# A nanobody against a FeoA family protein

The starting design is a nanobody (VHH) whose CDR3 lies along an exposed strand of its target, a FeoA family protein from Alphaproteobacteria, with CDR2 resting alongside. Nothing here was measured in a lab: the structures and the effect of every mutation are computed predictions.

Target sequence: MTARICLGDTPCGFCGTIAAITVDGAHNGIPPAEIERRLLELGFVEGARVEVLHEGPVGKDPIAVRVDNATIALRRREAMSILVV

Starting nanobody: QVQLVESVGGLVQPGDSLRLSCAASGPTVRILAMAWFRQVPGKEREFVSHILLGSFTEYADSVEGRFTISRDSAKRTVYLQMNTLAPEDTAAYYCAANYPLDDLVIVKLEFNSWGQGTLVTVSS

A model of the two together, with the target as the first chain:
């Protein structure tokens, strides 16, 4: 069984596959359903491959990730909603 | 409503150097990427260089080794140092930026703000 980890806890250079999207609360007053919708719309879906390409200079945040054919910037806090293997 | 203002370009000779700057103004927002593009009349706008997340740089093959992109985060300003200019570098140069539109930082890294452009002419 492959252990699942949060994308928000992964180092630059990580490559993996999305296992689930689990949004457990509002972020900055934005409801969980809206956060999930945005992630799904950008290609963060079960089975998609992700690669952490680069991280910001302060606190290793935000990160730039490749998902499908798109490069997405997101904070590690939001990336905690993305479970990977 | 981030507004981008490029410095005045110029007319220079082959082999000269020129430095462009682009300052972002408007509401306090996090700038995630800044870039330079250029366009020769009658041709498609082409990528010159970008700086992502404040530190990761890439260059078009035609300018690599001659142009350098840098930033001053305190002033929300990006620079393009253009060395060894040639007539083929004559173009309108455009600054571009990517920033999130609300408090949730989940964004595709695409440019959502553009400057008006500044003309650089390298005499032949």
């Amino acid at each position: 069984m492959t252990a699942r980890i949060c994308l928000g806890d992964t180092p630059c250079g990580f490559c993996g596959t999305i296992a689930a999207i689990t949004v457990d609360g509002a972020h900055n007053g934005i409801p969980p359903a809206e956060i999930e919708r945005r992630l799904l719309e950008l290609g963060f879906v079960e089975g998609a491959r992700v690669e952490v390409l680069h991280e910001g200079p302060v606190g290793k945040d935000p990160i730039a990730v490749r998902v499908d054919n798109a490069t997405i910037a997101l904070r590690r806090r939001e990336a905690m909603s993305i479970l990977v293997v | 409503q981030v507004q981008l203002v490029e410095s005045v370009g110029g007319l220079v000779q082959p082999g000269d150097s020129l430095r462009l700057s682009c300052a972002a103004s408007g509401p306090t927002v996090r700038i995630l990427a800044m870039a330079w593009f250029r366009q020769v009349p009658g041709k498609e706008r082409e990528f010159v260089s970008h700086i992502l997340l404040g530190s990761f740089t890439e260059y078009a093959d035609s300018v690599e080794g001659r142009f350098t992109i840098s930033r001053d985060s305190a002033k929300r300003t990006v620079y393009l140092q253009m060395n060894t200019l040639a007539p083929e570098d004559t173009a309108a140069y455009y600054c571009a930026a990517n920033y999130p539109l609300d408090d949730l930082v989940i964004v595709k890294l695409e440019f959502n703000s553009w400057g008006q452009g500044t003309l650089v002419t390298v005499s032949s």

Residues are numbered sequentially along each chain, rather than by an antibody scheme. The backbone of binder Val105, Val107 and Leu109 hydrogen-bonds to that of target Arg75, Ala73 and Thr71, much as strands pair in a β-sheet. Binder Leu104 and Ile106 reach toward the target's helices, and binder Asp102 forms a salt bridge with target Arg38. In CDR2, Leu53 lies against target His54, Glu55 and Pro62 through Ala64.

All mutations are in the binder. Each mutant is made from the current lead and compared with it, beginning with the starting design.

## CDR1 and CDR3 beside the target strand

The Leu32Ala mutant is less likely to bind, by the model. The original CDR1 leucine only grazes target Pro62 and Ala73, yet with alanine no reliable complex is predicted. The leucine may fill space that supports the neighboring loops, although its faint contacts do not establish this.

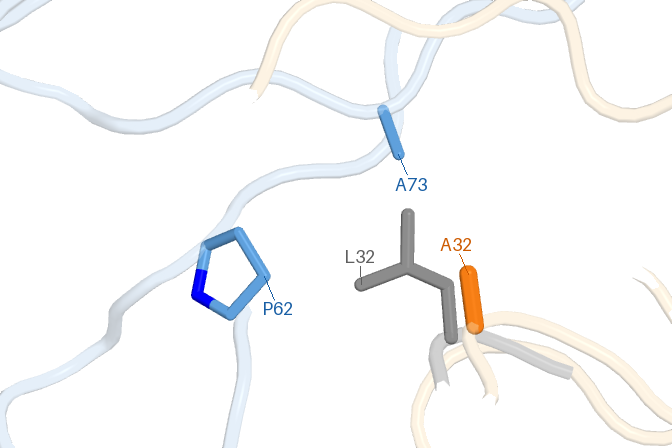
Leu32Ala beside target Pro62 and Ala73, with the old side chain gray, the new one orange and target residues blue. In every panel, a dashed line is a polar contact in that particular model; the discussion ignores those that don't recur across predictions.

Lys108Arg ranks about level with the lead and is not kept. Lysine lies against target Ile72; arginine keeps that contact and adds target Leu42, while binder Ile106 gains target Leu74. Both side chains have a long aliphatic stem and a charged tip, which may make them interchangeable here.

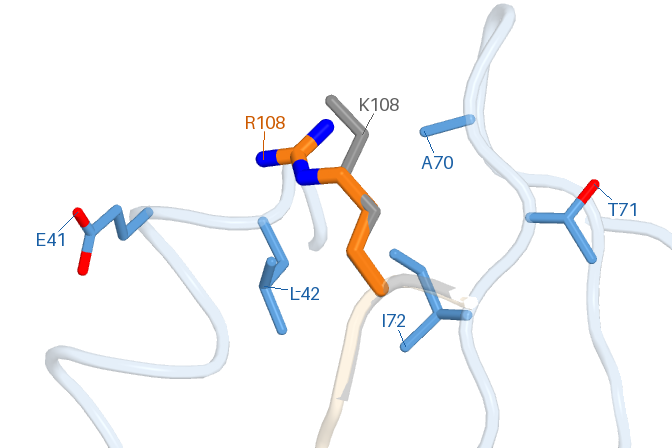
Lys108Arg with target Glu41, Leu42, Ala70, Thr71 and Ile72.

Leu109Asn is disfavored by the calculation. Leucine pairs its backbone with target Thr71 and lays its side chain over Thr71 and Ala73, whereas the mutant has no dependable placement. Asparagine offers the same backbone groups, so the likely problem is a polar amide where a hydrocarbon covered the strand.

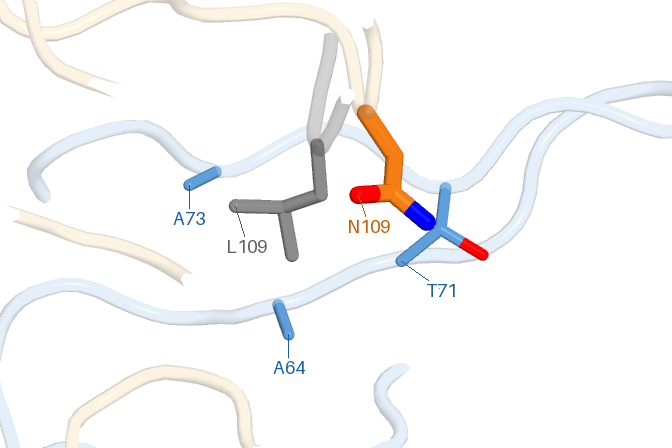
Leu109Asn with target Ala64, Thr71 and Ala73.

With Leu32Met/Phe56Gln, predicted binding is essentially unchanged, and the lead stays. Methionine settles against target Pro62 and Ala73 more fully than leucine, glutamine takes over phenylalanine's contact with target His54, and binder Ile106 gains target Leu74. The pair is tolerated, though opposing effects could cancel.

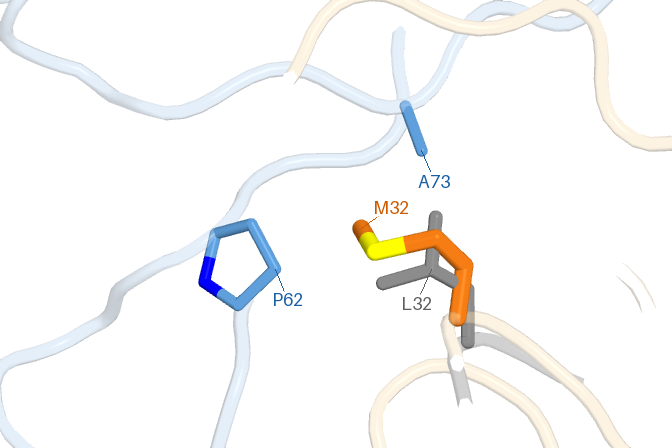
Leu32Met with target Pro62 and Ala73.

Leu32Phe makes a poorer predicted binder. The light touch on target Pro62 and Ala73 gives way to a complex the model cannot place with confidence. Taken with alanine and methionine, this suggests that the site suits a medium-sized, flexible side chain better than a stub or a rigid ring.

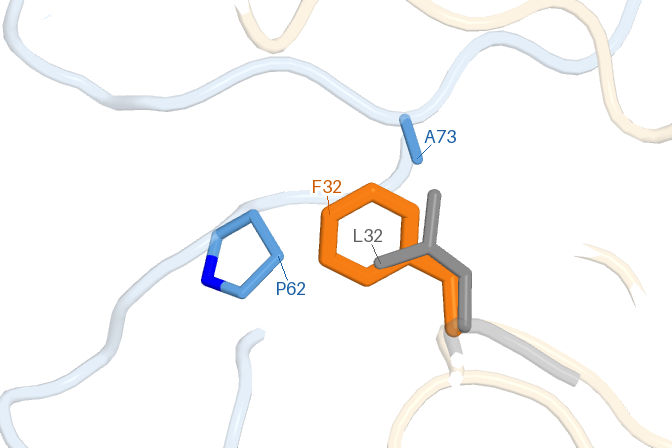
Leu32Phe with target Pro62 and Ala73.

Lys108Val is predicted to bind more weakly. Valine retains target Ile72 and adds Leu42, just as arginine did, so the contacts do not explain the difference. Length or positive charge, shared by lysine and arginine, may matter.

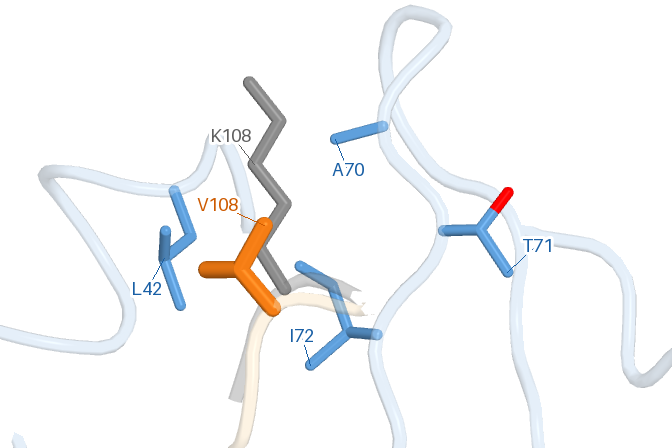
Lys108Val with target Leu42, Ala70, Thr71 and Ile72.

## CDR3 from the helices to the strand

Ile106Arg ranks far worse than the lead. Isoleucine nestles against target Leu39 and Glu78, but arginine leaves no credible bound arrangement. Although Glu78 might seem a partner for it, the site is largely hydrophobic and borders target Arg38, so burying a bulky positive group is probably costly.

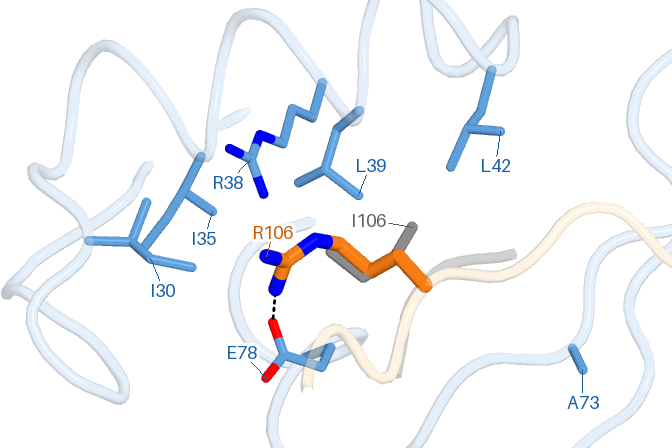
Ile106Arg among target Ile30, Ile35, Arg38, Leu39, Leu42, Ala73 and Glu78.

For Asp102Tyr/Leu109Val, the model predicts weaker binding. Tyrosine gives up the salt bridge and only brushes target Arg38. Valine preserves the backbone bond and packing at target Thr71 but no longer reaches Ala73, while binder Leu52 gains target Ala64. Either loss could account for the decline, and this mutant cannot separate them.

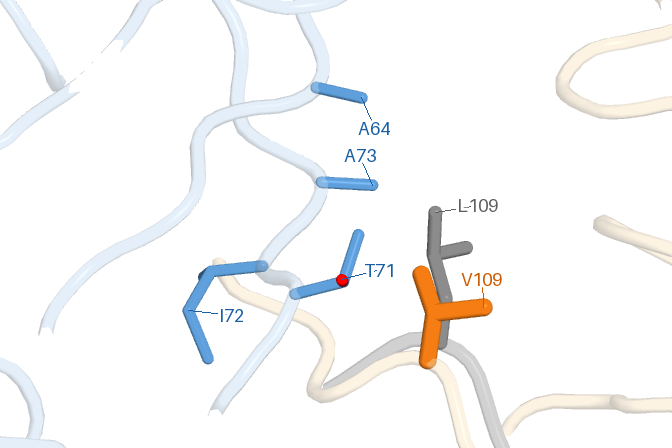
Leu109Val with target Ala64, Thr71, Ile72 and Ala73.

Leu109Asp is also less likely to bind, by the model. In place of leucine's contacts with target Thr71 and Ala73, there is no trustworthy docking at all. Neutral asparagine behaved likewise, which points to lost nonpolar cover more than to charge alone.

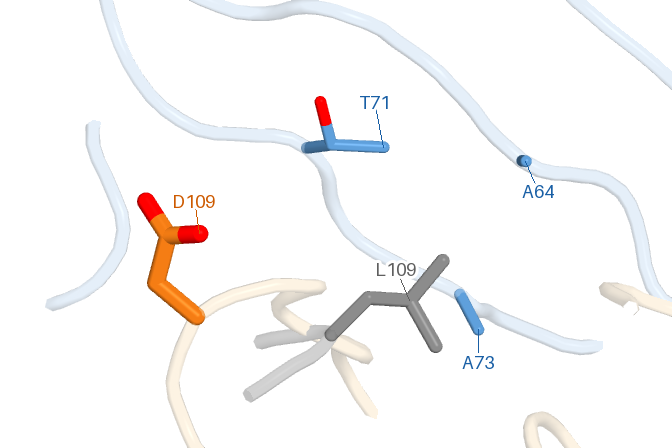
Leu109Asp, laid onto the earlier design's pose, with target Ala64, Thr71 and Ala73.

Asp103Ala leaves the ranking about where it was and is not adopted. Alanine still rests against target Asn28, although the backbone hydrogen bond to that residue disappears. Neither the carboxylate nor that bond appears essential in this setting.

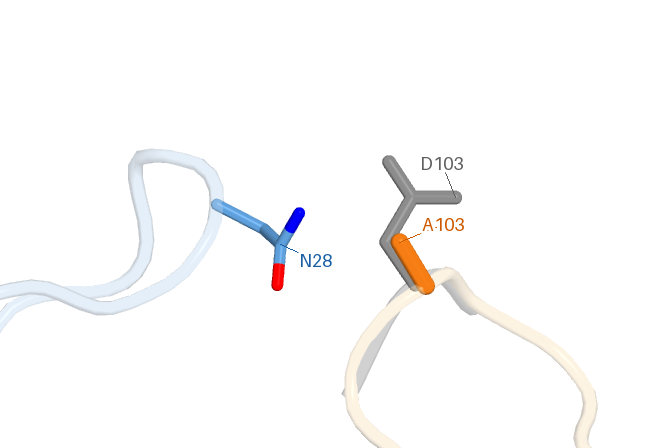
Asp103Ala with target Asn28.

## CDR2 and its neighbors

Leu52Phe is neither favored nor disfavored. Leucine scarcely meets target His54, while the ring reaches target Ala64 and Ala73. At the same time binder Leu109 loses Ala73, so the mutation seems to trade one hydrophobic contact for another. The lead is unchanged.

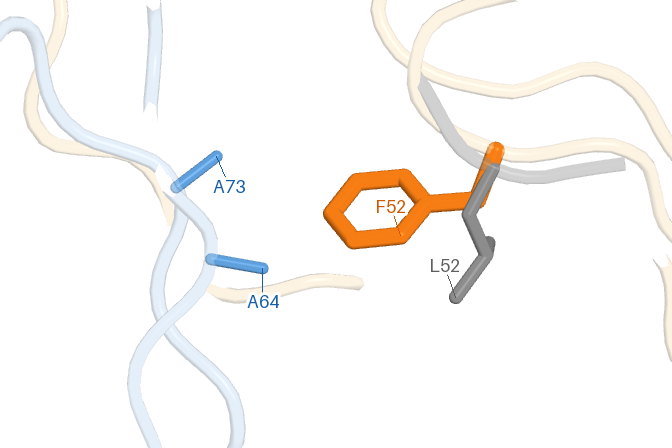
Leu52Phe with target Ala64 and Ala73.

Arg30Thr/Leu52Phe likewise ranks alongside the lead and is set aside. Binder Arg30 sits near target Arg75, a pairing of like charges; threonine removes it and makes no lasting contact of its own. Phenylalanine again gains target Ala64 and Ala73 as Leu109 loses Ala73. Relieving the apparent repulsion brings no evident benefit in this combination.

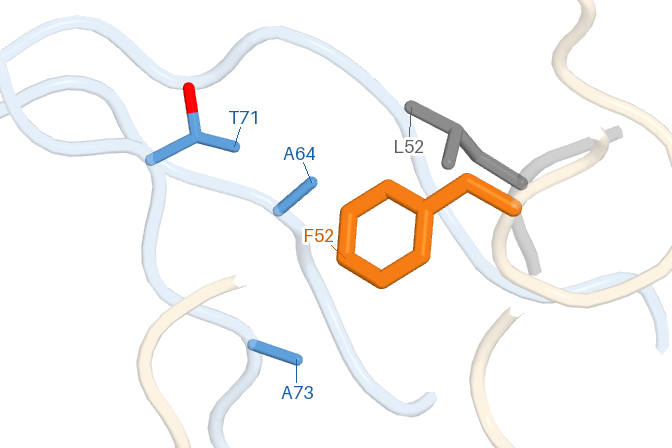
Leu52Phe with target Ala64, Thr71 and Ala73.

The calculation disfavors Leu104Lys. This CDR3 leucine fits against target Ile30, Arg38 and Glu78, whereas lysine merely skims Arg38. Binder Ile106 picks up target Leu42 and Leu74 without making up the deficit. Lost packing and a positive charge near Arg38 are both plausible causes.

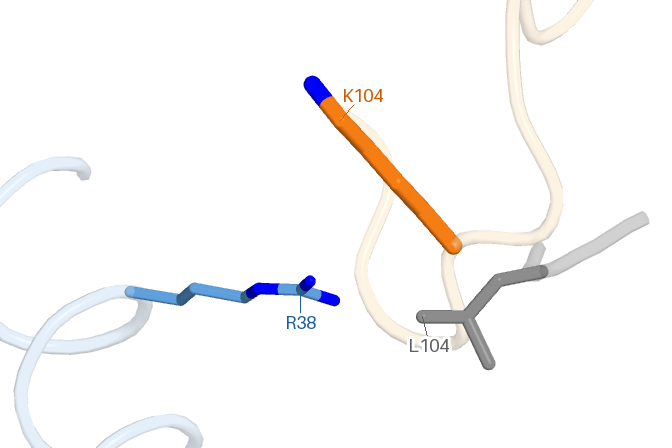
Leu104Lys near target Arg38, with the old binder laid onto the new pose.

Arg30Tyr/Leu52Gly is a poorer predicted binder than the lead. Tyrosine removes the like-charge pairing with target Arg75 but makes only glancing contact with Pro62, and glycine loses leucine's slight touch on target His54. CDR2 appears to shift: binder Gly54 gains a backbone bond to target Glu55, while binder Leu53 loses His54. Glycine may loosen the loop, but neither mutation is tested alone.

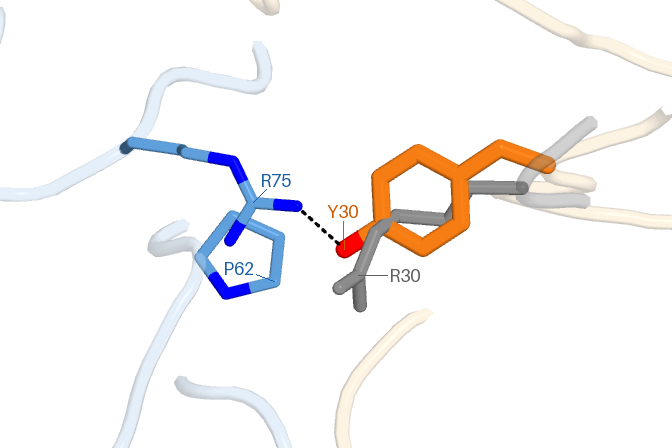
Arg30Tyr with target Pro62 and Arg75.

## The helical pocket and target His54

Ile106Leu is predicted to bind more tightly and becomes the current lead. Where isoleucine met target Leu39 and Glu78, leucine contacts Arg38, Leu39, Leu42 and Leu74. The two are isomers, so the gain probably comes from shape: branching farther from the backbone may seat the methyl groups better among the target's leucines. That reading also fits the poor showing of arginine here.

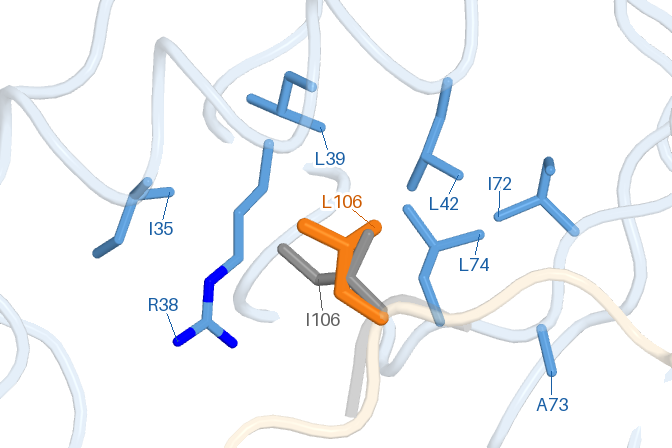
Ile106Leu among target Ile35, Arg38, Leu39, Leu42, Ile72, Ala73 and Leu74.

Phe56His, made on that lead, ranks better and is carried forward. Both rings lie against target His54, so the contacts leave the gain unexplained. A smaller, more polar ring may suit this histidine neighbor, consistent with glutamine being tolerated in the earlier double mutant.

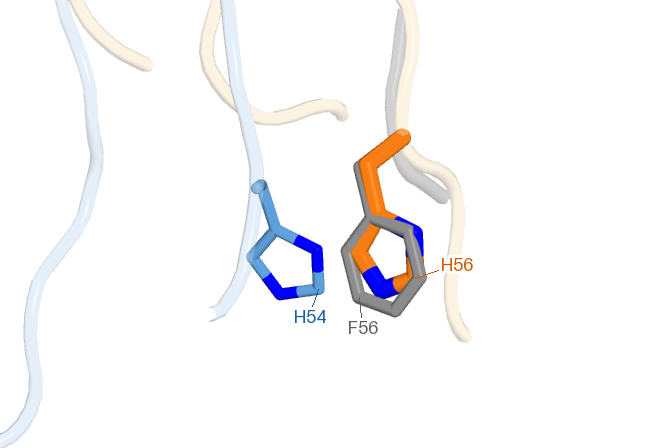
Phe56His with target His54.

## The target's loops

Arg30Thr/Asp103Gly is favored by the calculation, and both mutations join the lead. Threonine only just reaches target Arg75 and removes the opposing positive charge. In the preceding lead, Asp103 simply rests against target Asn28; glycine makes a backbone hydrogen bond to it, perhaps helped by greater flexibility. Binder Leu32 also settles onto target Ala73. Arg30Thr brought no gain alongside Leu52Phe, but that was a different background, so the credit here belongs to the pair.

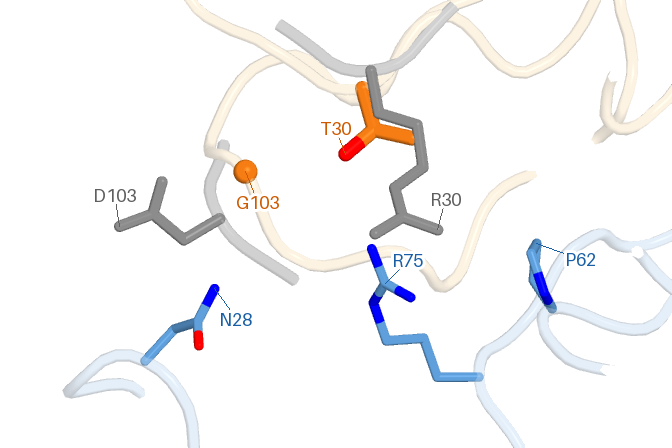
Asp103Gly and Arg30Thr with target Asn28, Pro62 and Arg75.

Thr28Ser/Gly54Glu makes no clear difference to predicted binding and is not retained. Binder position 28 has no persistent target contact as either threonine or serine. Glutamate at binder position 54 reaches target Pro57, where glycine had no steady partner.

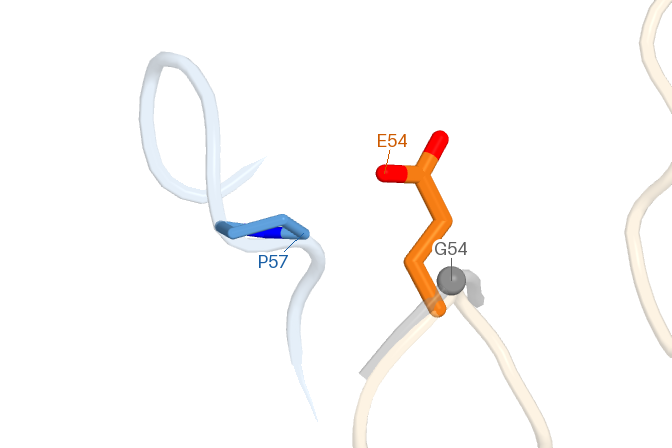
Gly54Glu, from the double mutant, with target Pro57.

Gly54Glu alone also ranks about the same, leaving the lead in place. The side chain again lies against target Pro57. Proline offers no complementary charge, so this added contact may be worth little.

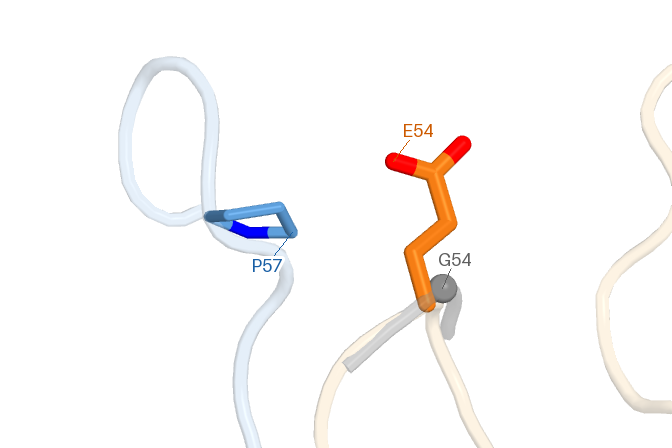
Gly54Glu with target Pro57.

## The interface as a whole

The best design carries Arg30Thr/Phe56His/Asp103Gly/Ile106Leu. It ranks far better than the starting design, although its predicted interface is only moderately confident.

Final nanobody: QVQLVESVGGLVQPGDSLRLSCAASGPTVTILAMAWFRQVPGKEREFVSHILLGSHTEYADSVEGRFTISRDSAKRTVYLQMNTLAPEDTAAYYCAANYPLDGLVLVKLEFNSWGQGTLVTVSS

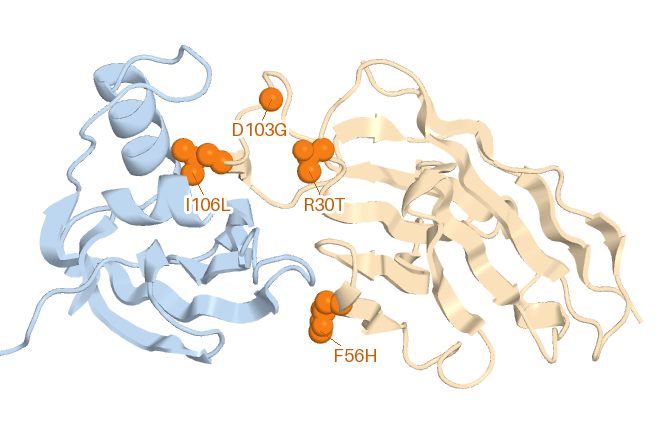
The final complex, with the target pale blue, the binder pale orange and side chains that differ from the start as orange spheres.

The predictions favor a CDR3 that pairs its backbone with target Thr71, Ala73 and Arg75 and presents nonpolar side chains on either side. Leucine is the preferred residue among those tried at binder position 106, against target Leu39, Leu42 and Leu74; at 104, against Ile30 and Glu78; and at 109, over Thr71 and Ala73. Binder position 108 suits a long, basic side chain beside target Leu42 and Ile72. Binder Asp102 keeps its salt bridge to target Arg38, though its contribution is never isolated.

Around that core, the predictions favor a medium aliphatic residue at binder position 32, histidine at 56 against target His54, and threonine at 30 together with glycine at 103. Binder Leu53, never mutated, continues to provide the broad CDR2 contact. They argue against positive charge at 104 or 106, small polar residues at 109, valine at 108, and alanine or phenylalanine at 32. Extra contacts from binder positions 52 and 54 bring no predicted gain by themselves.